Notes on a nanobody against a cold shock domain protein

The residue that stands out at this site is a tyrosine on a strand, set among phenylalanines and histidines, with lysine and arginine close by. It belongs to a cold shock domain-containing protein from Actinocrinis, of a family best known for binding nucleic acids. The binder is a nanobody of 115 residues. All the structures below are computational models, and every reported gain, loss or tie is a computational estimate, not a measurement. Whether any of these designs really binds is unknown. In the sequences, numbers run straight along each chain, not by an antibody scheme.

Target sequence: MSTTGTVKWFNGSKHYGFIAPDGGGRDVFVHRSALRHSGLAELQDGARVSFDLTQDAEHAFAANLVLLEAQADTKAPAETEAQAETGAHANV

Starting nanobody sequence: EVQLVESGGGLVQAGESLRLSCAASGSISELIFAGWYRQPPGKQREGVAAILGDRDIRYAESVKGRFAISKANAKNTVYLQMNSLRPEDTAVYYCKVIDSDDEYWGQGTQVTVSS

This is the structural model for those sequences.
Amino acid sequence: MSTTGTVKWFNGSKHYGFIAPDGGGRDVFVHRSALRHSGLAELQDGARVSFDLTQDAEHAFAANLVLLEAQADTKAPAETEAQAETGAHANV
Amino acid sequence: EVQLVESGGGLVQAGESLRLSCAASGSISELIFAGWYRQPPGKQREGVAAILGDRDIRYAESVKGRFAISKANAKNTVYLQMNSLRPEDTAVYYCKVIDSDDEYWGQGTQVTVSS
């Protein structure tokens, strides 16, 4: 069953982390083995993801994880938005 | 290469206790996940107990209060203390561990609880 959520954190050195599922409930464990289908080595905090929910001794595990959008960063450039706004106020 | 060696299974009477051990040999990093599963006769394998990270411990409802999972990171060993055993606990018990690189399964150890 496919579920969506937001990555709470992922430890790149230990290769695991947790996802907050959109529907609420307990955090979902994700290990890098769940990332192999997407070619990912790690996840960034805040990334939006889709995954298969697997239960294992009362723990919820993510499998077959896919990014919902490139971990786009964010409008990474907050400055990009500021540029657009600054451009509108370029004032001259 | 990593090998998991399970031990501690056997035949016991209902109400008795057993302690299962699962030792990882070879080059294994810190255990991120450690768990015990069982496959009763004629049934599908089911999760019994697990530790996620160092502190997130969960049990199947049928074993809460009777079984206790623990691990010794310095020995890369996972334990399952099984108290107040019942005939329904009869199964092949498997350990599973996940380290930073991969997940590994043991070969299984038989636990038989007679009435």

The tyrosine is the target's Y16. In the starting model, I32 in the binder's first loop (CDR1) lay against Y16 and the target's F29, while F33 beside it covered the target's F61. In the second loop (CDR2), L52 rested on the target's F18, F29 and H59. Charged pairs ringed this greasy middle: binder E30 with target K14, binder K96 with target D56, and binder D101 with target R32, the last two from the third loop (CDR3). Each step was compared with the best design so far, called the reference.

The first step was S100H, in CDR3. Given this mutation, the variant was expected to equal the reference in binding the target, so the reference stayed as it was. S100 had only grazed K14, H15, H31 and R32 of the target. H100 lay against K14, and its backbone hydrogen-bonded to H15 and H31. Elsewhere, binder K96 lost its salt bridge with target D56, which may have offset the new contacts.

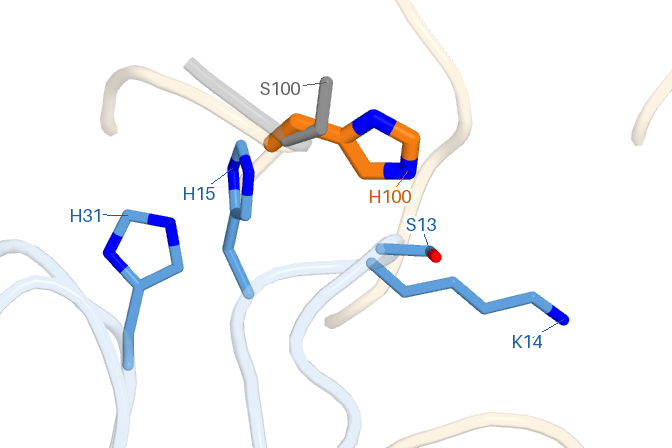
Close-up of S100H, with the old side chain in gray, the new one in orange and the target's S13, K14, H15 and H31 in blue. Throughout, dashed lines are the polar contacts of just the one model drawn; the text goes by what most predictions agree on, which may be fewer bonds.

The next step joined A50Y in CDR2 with D101Y in CDR3. If I had to sum up the pair in a word, the prediction would be "worse", and the reference was kept. A50 had made only slight contact with the target's A57 and H59, whereas D101 held a salt bridge with R32 and a backbone hydrogen bond to R36. The variant's pose was too uncertain to read. Tyrosine carries no charge to pair with R32, a likely cost, but the larger residue at 50 may have shared the blame.

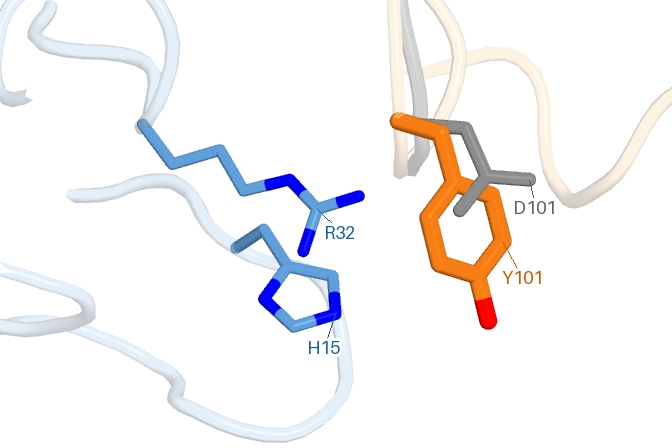
Close-up of D101Y, laid onto the earlier design's pose, with the target's H15 and R32.

F33Y, in CDR1, came alone. Effect on predicted affinity: none expected, and the reference did not change. F33 had lain against the target's F61. Y33 kept that contact, added H59, and its side chain hydrogen-bonded to the backbone of the target's D56. These additions brought no predicted gain, perhaps because a hydroxyl must give up water to make such a bond.

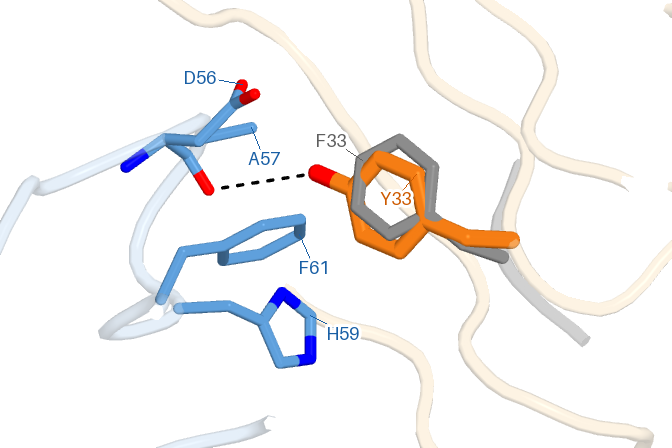
Close-up of F33Y, with the target's D56, A57, H59 and F61.

R58Y in CDR2 was then paired with D101S in CDR3. Given both mutations, the variant was expected to fall short of the reference in binding the target, so it was set aside. R58 had lain across the target's R26, E58 and H59 and hydrogen-bonded to the backbone of E58, despite the like charge of R26 nearby. D101 again supplied the salt bridge to R32. No reliable pose came back. Serine cannot replace the lost negative charge, which probably hurt, though the step does not separate the two changes.

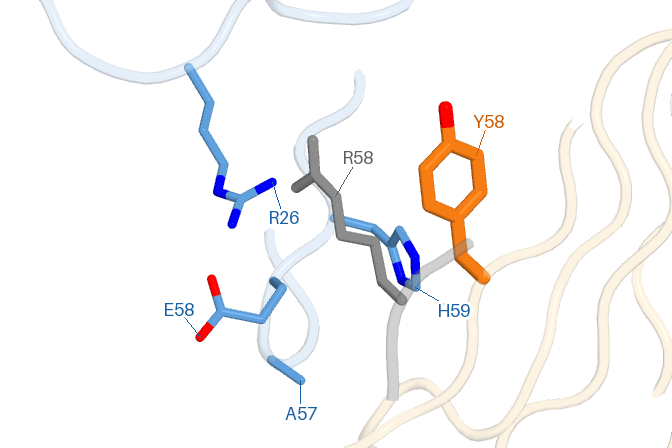
Close-up of R58Y, with the target's R26, A57, E58 and H59.

Four mutations followed together: I32V and F33I in CDR1, D101G and D102N in CDR3. Summed up in a word, the predicted result was "worse", and the reference stood. I32 had covered Y16 and F29, F33 had covered F61, D101 had paired with R32, and D102 had only skimmed H31. The model could not place the new residues with confidence. Both CDR1 changes trimmed greasy bulk and D101G removed a charge, so any of them might have contributed.

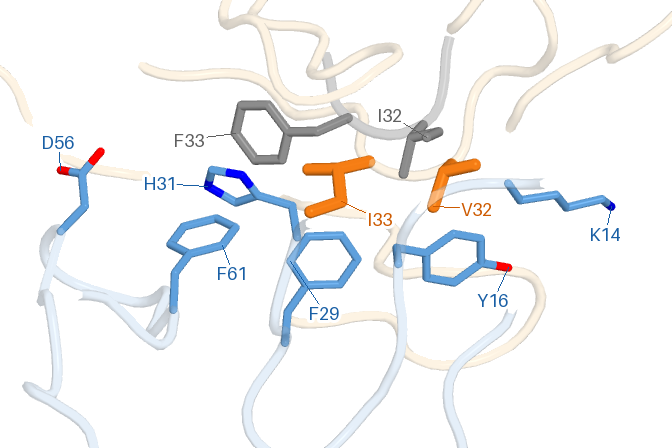
Close-up of I32V and F33I, with the target's K14, Y16, F29, H31, D56 and F61.

Next, S100 became tyrosine, S100Y. Effect on predicted affinity: beneficial, and this variant became the new reference. Y100 lay against the target's K14, with backbone hydrogen bonds to H15 and H31. Those were the very contacts H100 had made, and the shifts elsewhere matched as well, so the contacts do not explain why tyrosine came out ahead. Its larger aromatic ring may simply have covered K14 better.

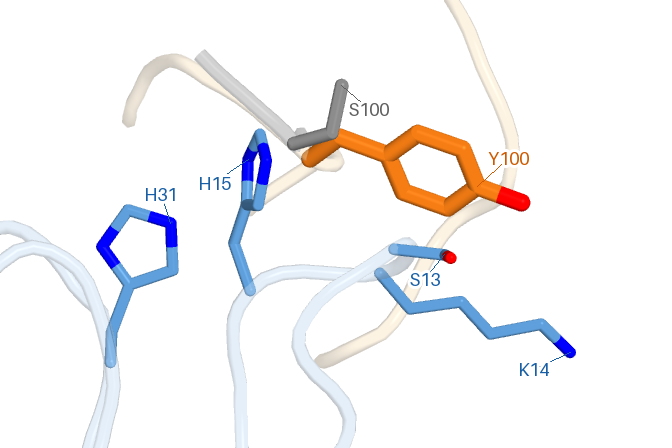
Close-up of S100Y, with the target's S13, K14, H15 and H31.

L52I in CDR2 was tried with Y100E in CDR3. Given the two, the variant was expected to fall short of the reference in binding the target, and the reference was retained. L52 had been resting on the target's F18 and F29, and Y100 on K14. No dependable pose emerged. A glutamate near K14 looks sensible on charge alone, so its loss of the aromatic ring may have mattered more, unless the reshaped residue at 52 was to blame.

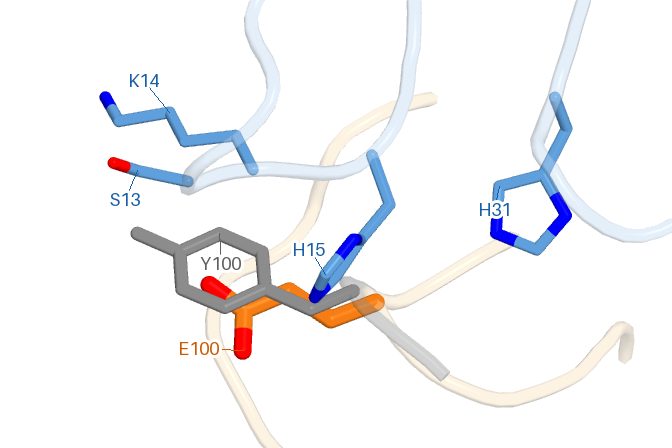
Close-up of Y100E, with the target's S13, K14, H15 and H31.

G53E, also in CDR2, was made alone. In a word, the prediction was "better", and the variant became the reference. G53, having no side chain, had only touched the edges of the target's Y16 and F29. E53 hydrogen-bonded to Y16 and lay against both Y16 and F18. A side chain that offers a polar end to the tyrosine and some length to the phenylalanine probably accounts for the gain.

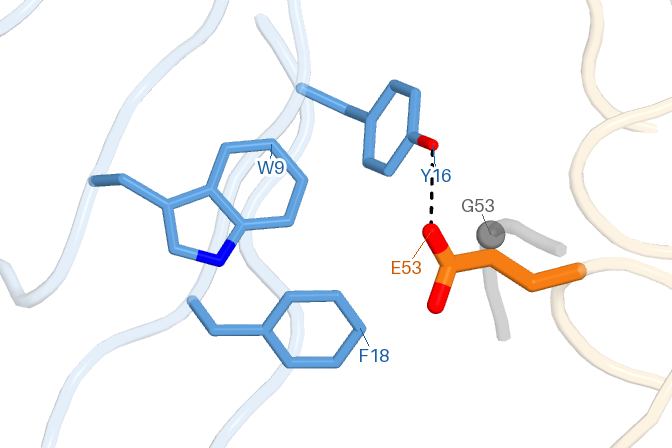
Close-up of G53E, with the target's W9, Y16 and F18.

A50T in CDR2 and D101S in CDR3 went in together. Effect on predicted affinity: strongly detrimental, so neither was carried forward. T50 gained a hydrogen bond to the target's H59. S101 lost the salt bridge with R32, keeping only a backbone hydrogen bond to it, and binder F33, Y37 and I98 each lost a packing contact. The missing charge pair is the likelier cause, though the two mutations were not tested apart.

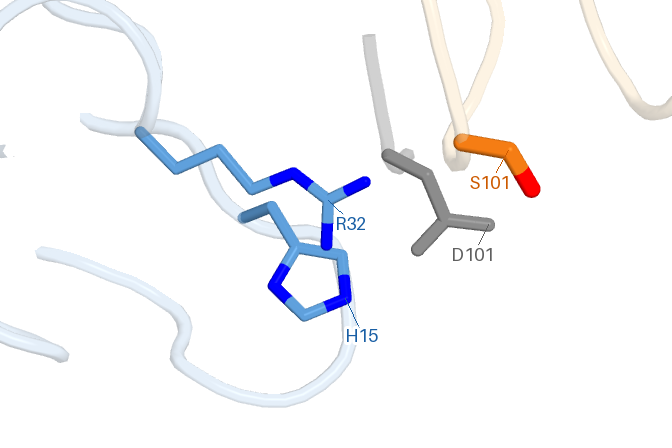
Close-up of D101S, with the target's H15 and R32.

Y59I in CDR2 and Y100F in CDR3 came next. Given this pair, the variant was expected to fall far short of the reference in binding the target, and the reference held. Y59 had been only a light neighbor of the target's E58, while Y100 covered K14. The pose was too unsure to interpret. Both mutations removed a tyrosine hydroxyl, which may have mattered at either position.

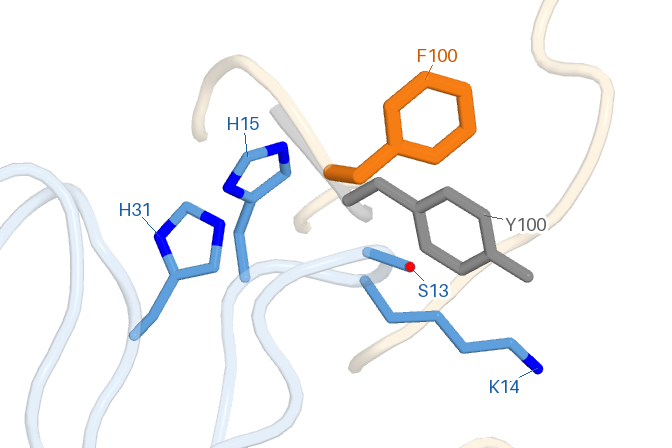
Close-up of Y100F, with the target's S13, K14, H15 and H31.

Another group of four followed: E30D, I32L and F33L in CDR1, with Y59S in CDR2. In a word, the prediction was "much worse", and the reference remained. E30 had paired with the target's K14, I32 had covered Y16 and F29, and F33 had covered H59 and F61. None of the replacements could be placed with confidence. Leucine at 33 gave up an aromatic ring against aromatic neighbors, one plausible cost among four.

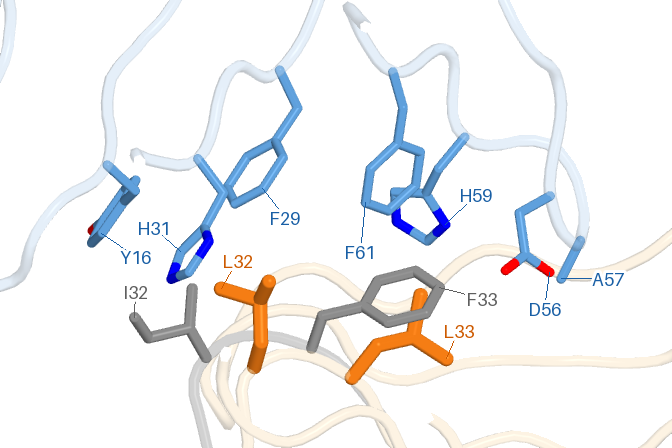
Close-up of I32L and F33L, with the target's Y16, F29, H31, D56, A57, H59 and F61.

Y100Q then tested the CDR3 position alone. Effect on predicted affinity: strongly detrimental, so Y100 stayed. Q100 no longer covered the target's K14, and its backbone hydrogen bonds to H15 and H31 gave way to one to R32. Glutamine is polar and has no ring, which probably made it a poor cover for the lysine.

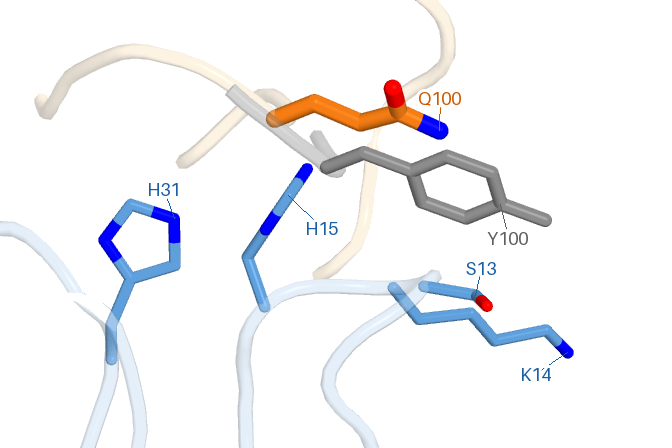
Close-up of Y100Q, with the target's S13, K14, H15 and H31.

Y100K was tried at the same place. Given this mutation, the variant was expected to fall far short of the reference in binding the target, and Y100 was kept again. K100 held both backbone hydrogen bonds, to the target's H15 and H31, but lost the packing on K14. Two lysines carry like charges, so repulsion is a likely reason.

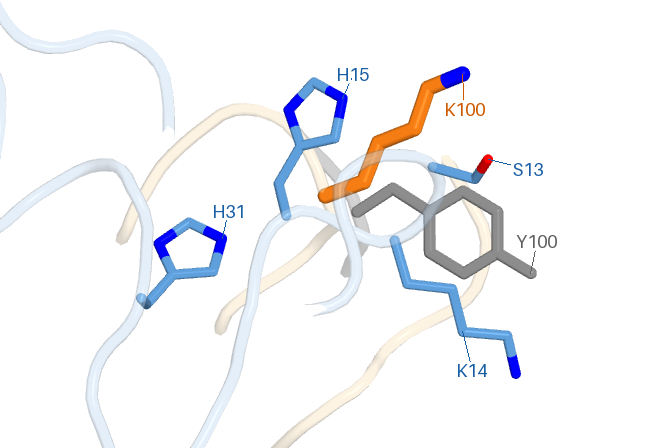
Close-up of Y100K, with the target's S13, K14, H15 and H31.

I32W put a much larger side chain in CDR1. In a word, the prediction was "much worse", and the reference was unchanged. I32 had fitted against the target's Y16 and F29. With tryptophan, the model settled on no trustworthy pose. The new residue is greasy and aromatic, so size is the likelier fault: there may be no room for it.

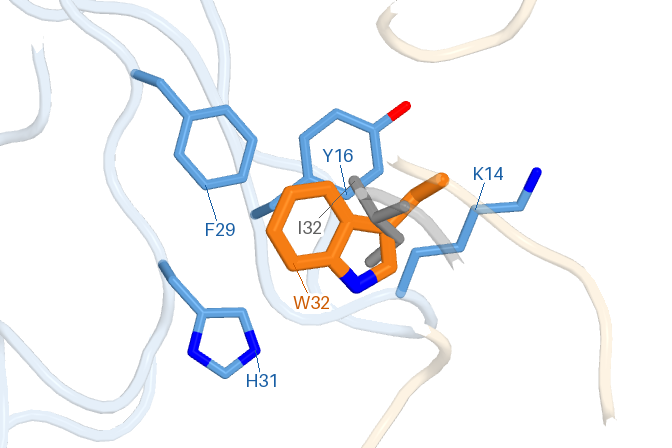
Close-up of I32W, with the target's K14, Y16, F29 and H31.

D99V and D101Y, both in CDR3, were made together. Effect on predicted affinity: strongly detrimental, and both aspartates were kept. V99 lost the backbone hydrogen bond that D99 had made to the target's H31. Y101 only brushed H15, H31 and R32, where D101 had held a salt bridge with R32. Losing that charge pair probably hurt, but the share due to D99V is unknown.

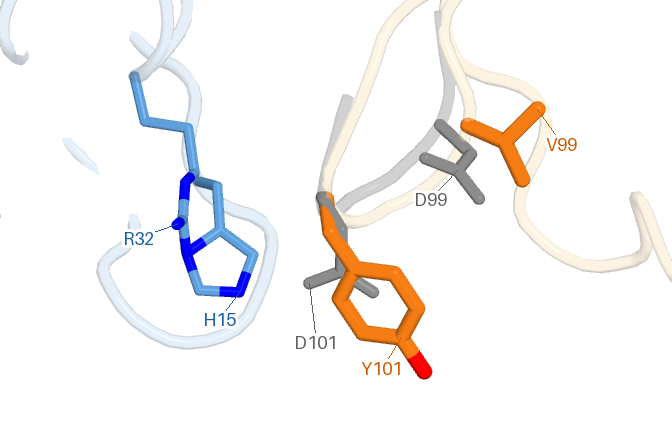
Close-up of D101Y and D99V, with the target's H15 and R32.

K96H, in CDR3, was a single change. Given this mutation, the variant was expected to fall far short of the reference in binding the target, and was dropped. In the reference, K96 formed a salt bridge with the target's D56. H96 made no lasting contact with the target. Histidine is shorter and mostly uncharged at neutral pH, which likely explains the loss.

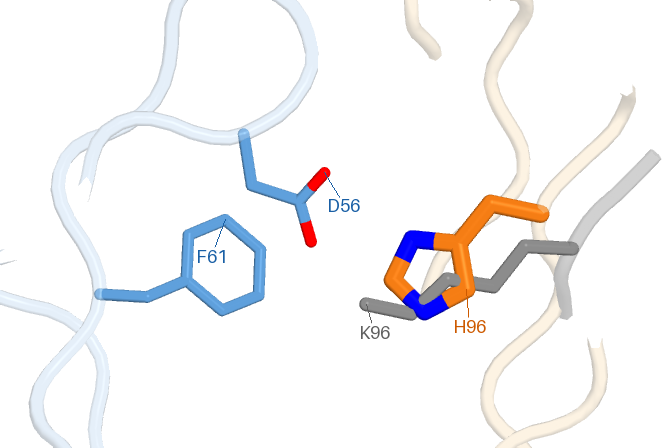
Close-up of K96H, with the target's D56 and F61.

Four mutations arrived at once: E30I in CDR1, I51V and D56N in CDR2, and Y100P in CDR3. In a word, the prediction was "better", and the variant became the reference. I30 gave up the salt bridge with the target's K14. V51 grazed H59 just as I51 had. N56 lay against H59, where the binder's D56 had made a backbone hydrogen bond to it. P100 still covered K14. Proline is stiff, which might have steadied the loop, but nothing here shows which of the four brought the gain.

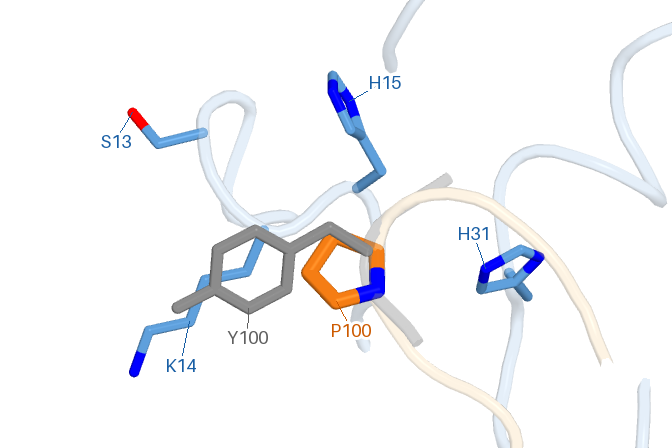
Close-up of Y100P, with the target's S13, K14, H15 and H31.

L31I in CDR1 was then joined with R55I in CDR2. Effect on predicted affinity: beneficial, and the variant was carried forward. Neither residue had steady contact with the target, before or after. The contacts therefore do not explain the gain, nor do they say which mutation mattered.

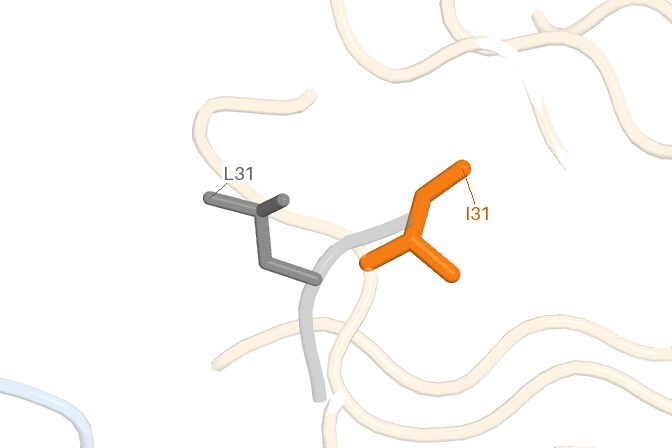
Close-up of L31I, with no target residue close enough to be drawn.

That variant was the overall best, predicted to bind far better than the starting nanobody. It carries E30I, L31I, I51V, G53E, R55I, D56N and S100P.

Final nanobody sequence: EVQLVESGGGLVQAGESLRLSCAASGSISIIIFAGWYRQPPGKQREGVAAVLEDINIRYAESVKGRFAISKANAKNTVYLQMNSLRPEDTAVYYCKVIDPDDEYWGQGTQVTVSS

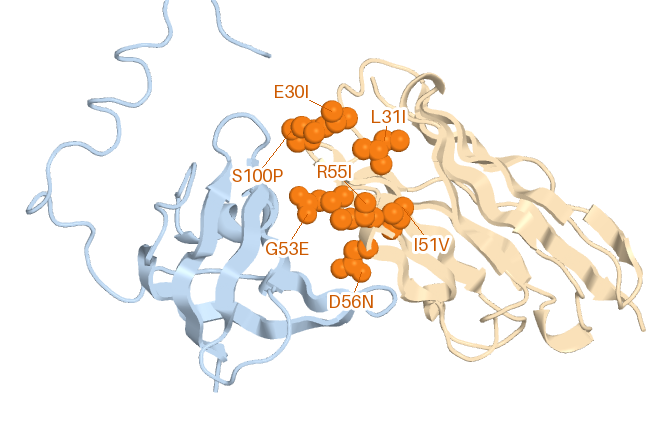
The whole final complex, with the target in pale blue, the binder in pale orange and the side chains that differ from the start as orange spheres.

Taken together, the predictions favor a binder with a greasy center and a few well-placed charges. Against the target's Y16 and F29, they favor a medium-sized greasy residue at position 32. Isoleucine served throughout, and tryptophan alone was much worse; valine and leucine appeared only in losing groups. Position 33 favors an aromatic ring over F61 and H59, with phenylalanine and tyrosine about equal. L52 covers F18 and F29, and its one replacement, isoleucine, was tried only alongside another change. At 53, glutamate is favored for reaching Y16 and F18, a gain that came from a single mutation.

Around that center, K96 should keep its positive charge for the target's D56. An aspartate at 101 is favored for R32: every variant without it was predicted to do worse, though always with other mutations present. Position 100, over K14, favors tyrosine over serine or histidine. Proline was also accepted there in a winning group, while lysine and glutamine are best avoided. The salt bridge from E30 to K14 seems dispensable, since the final design has isoleucine there, lying against the same lysine. Finally, the gain that came with L31I and R55I is a reminder that contacts alone do not account for every prediction.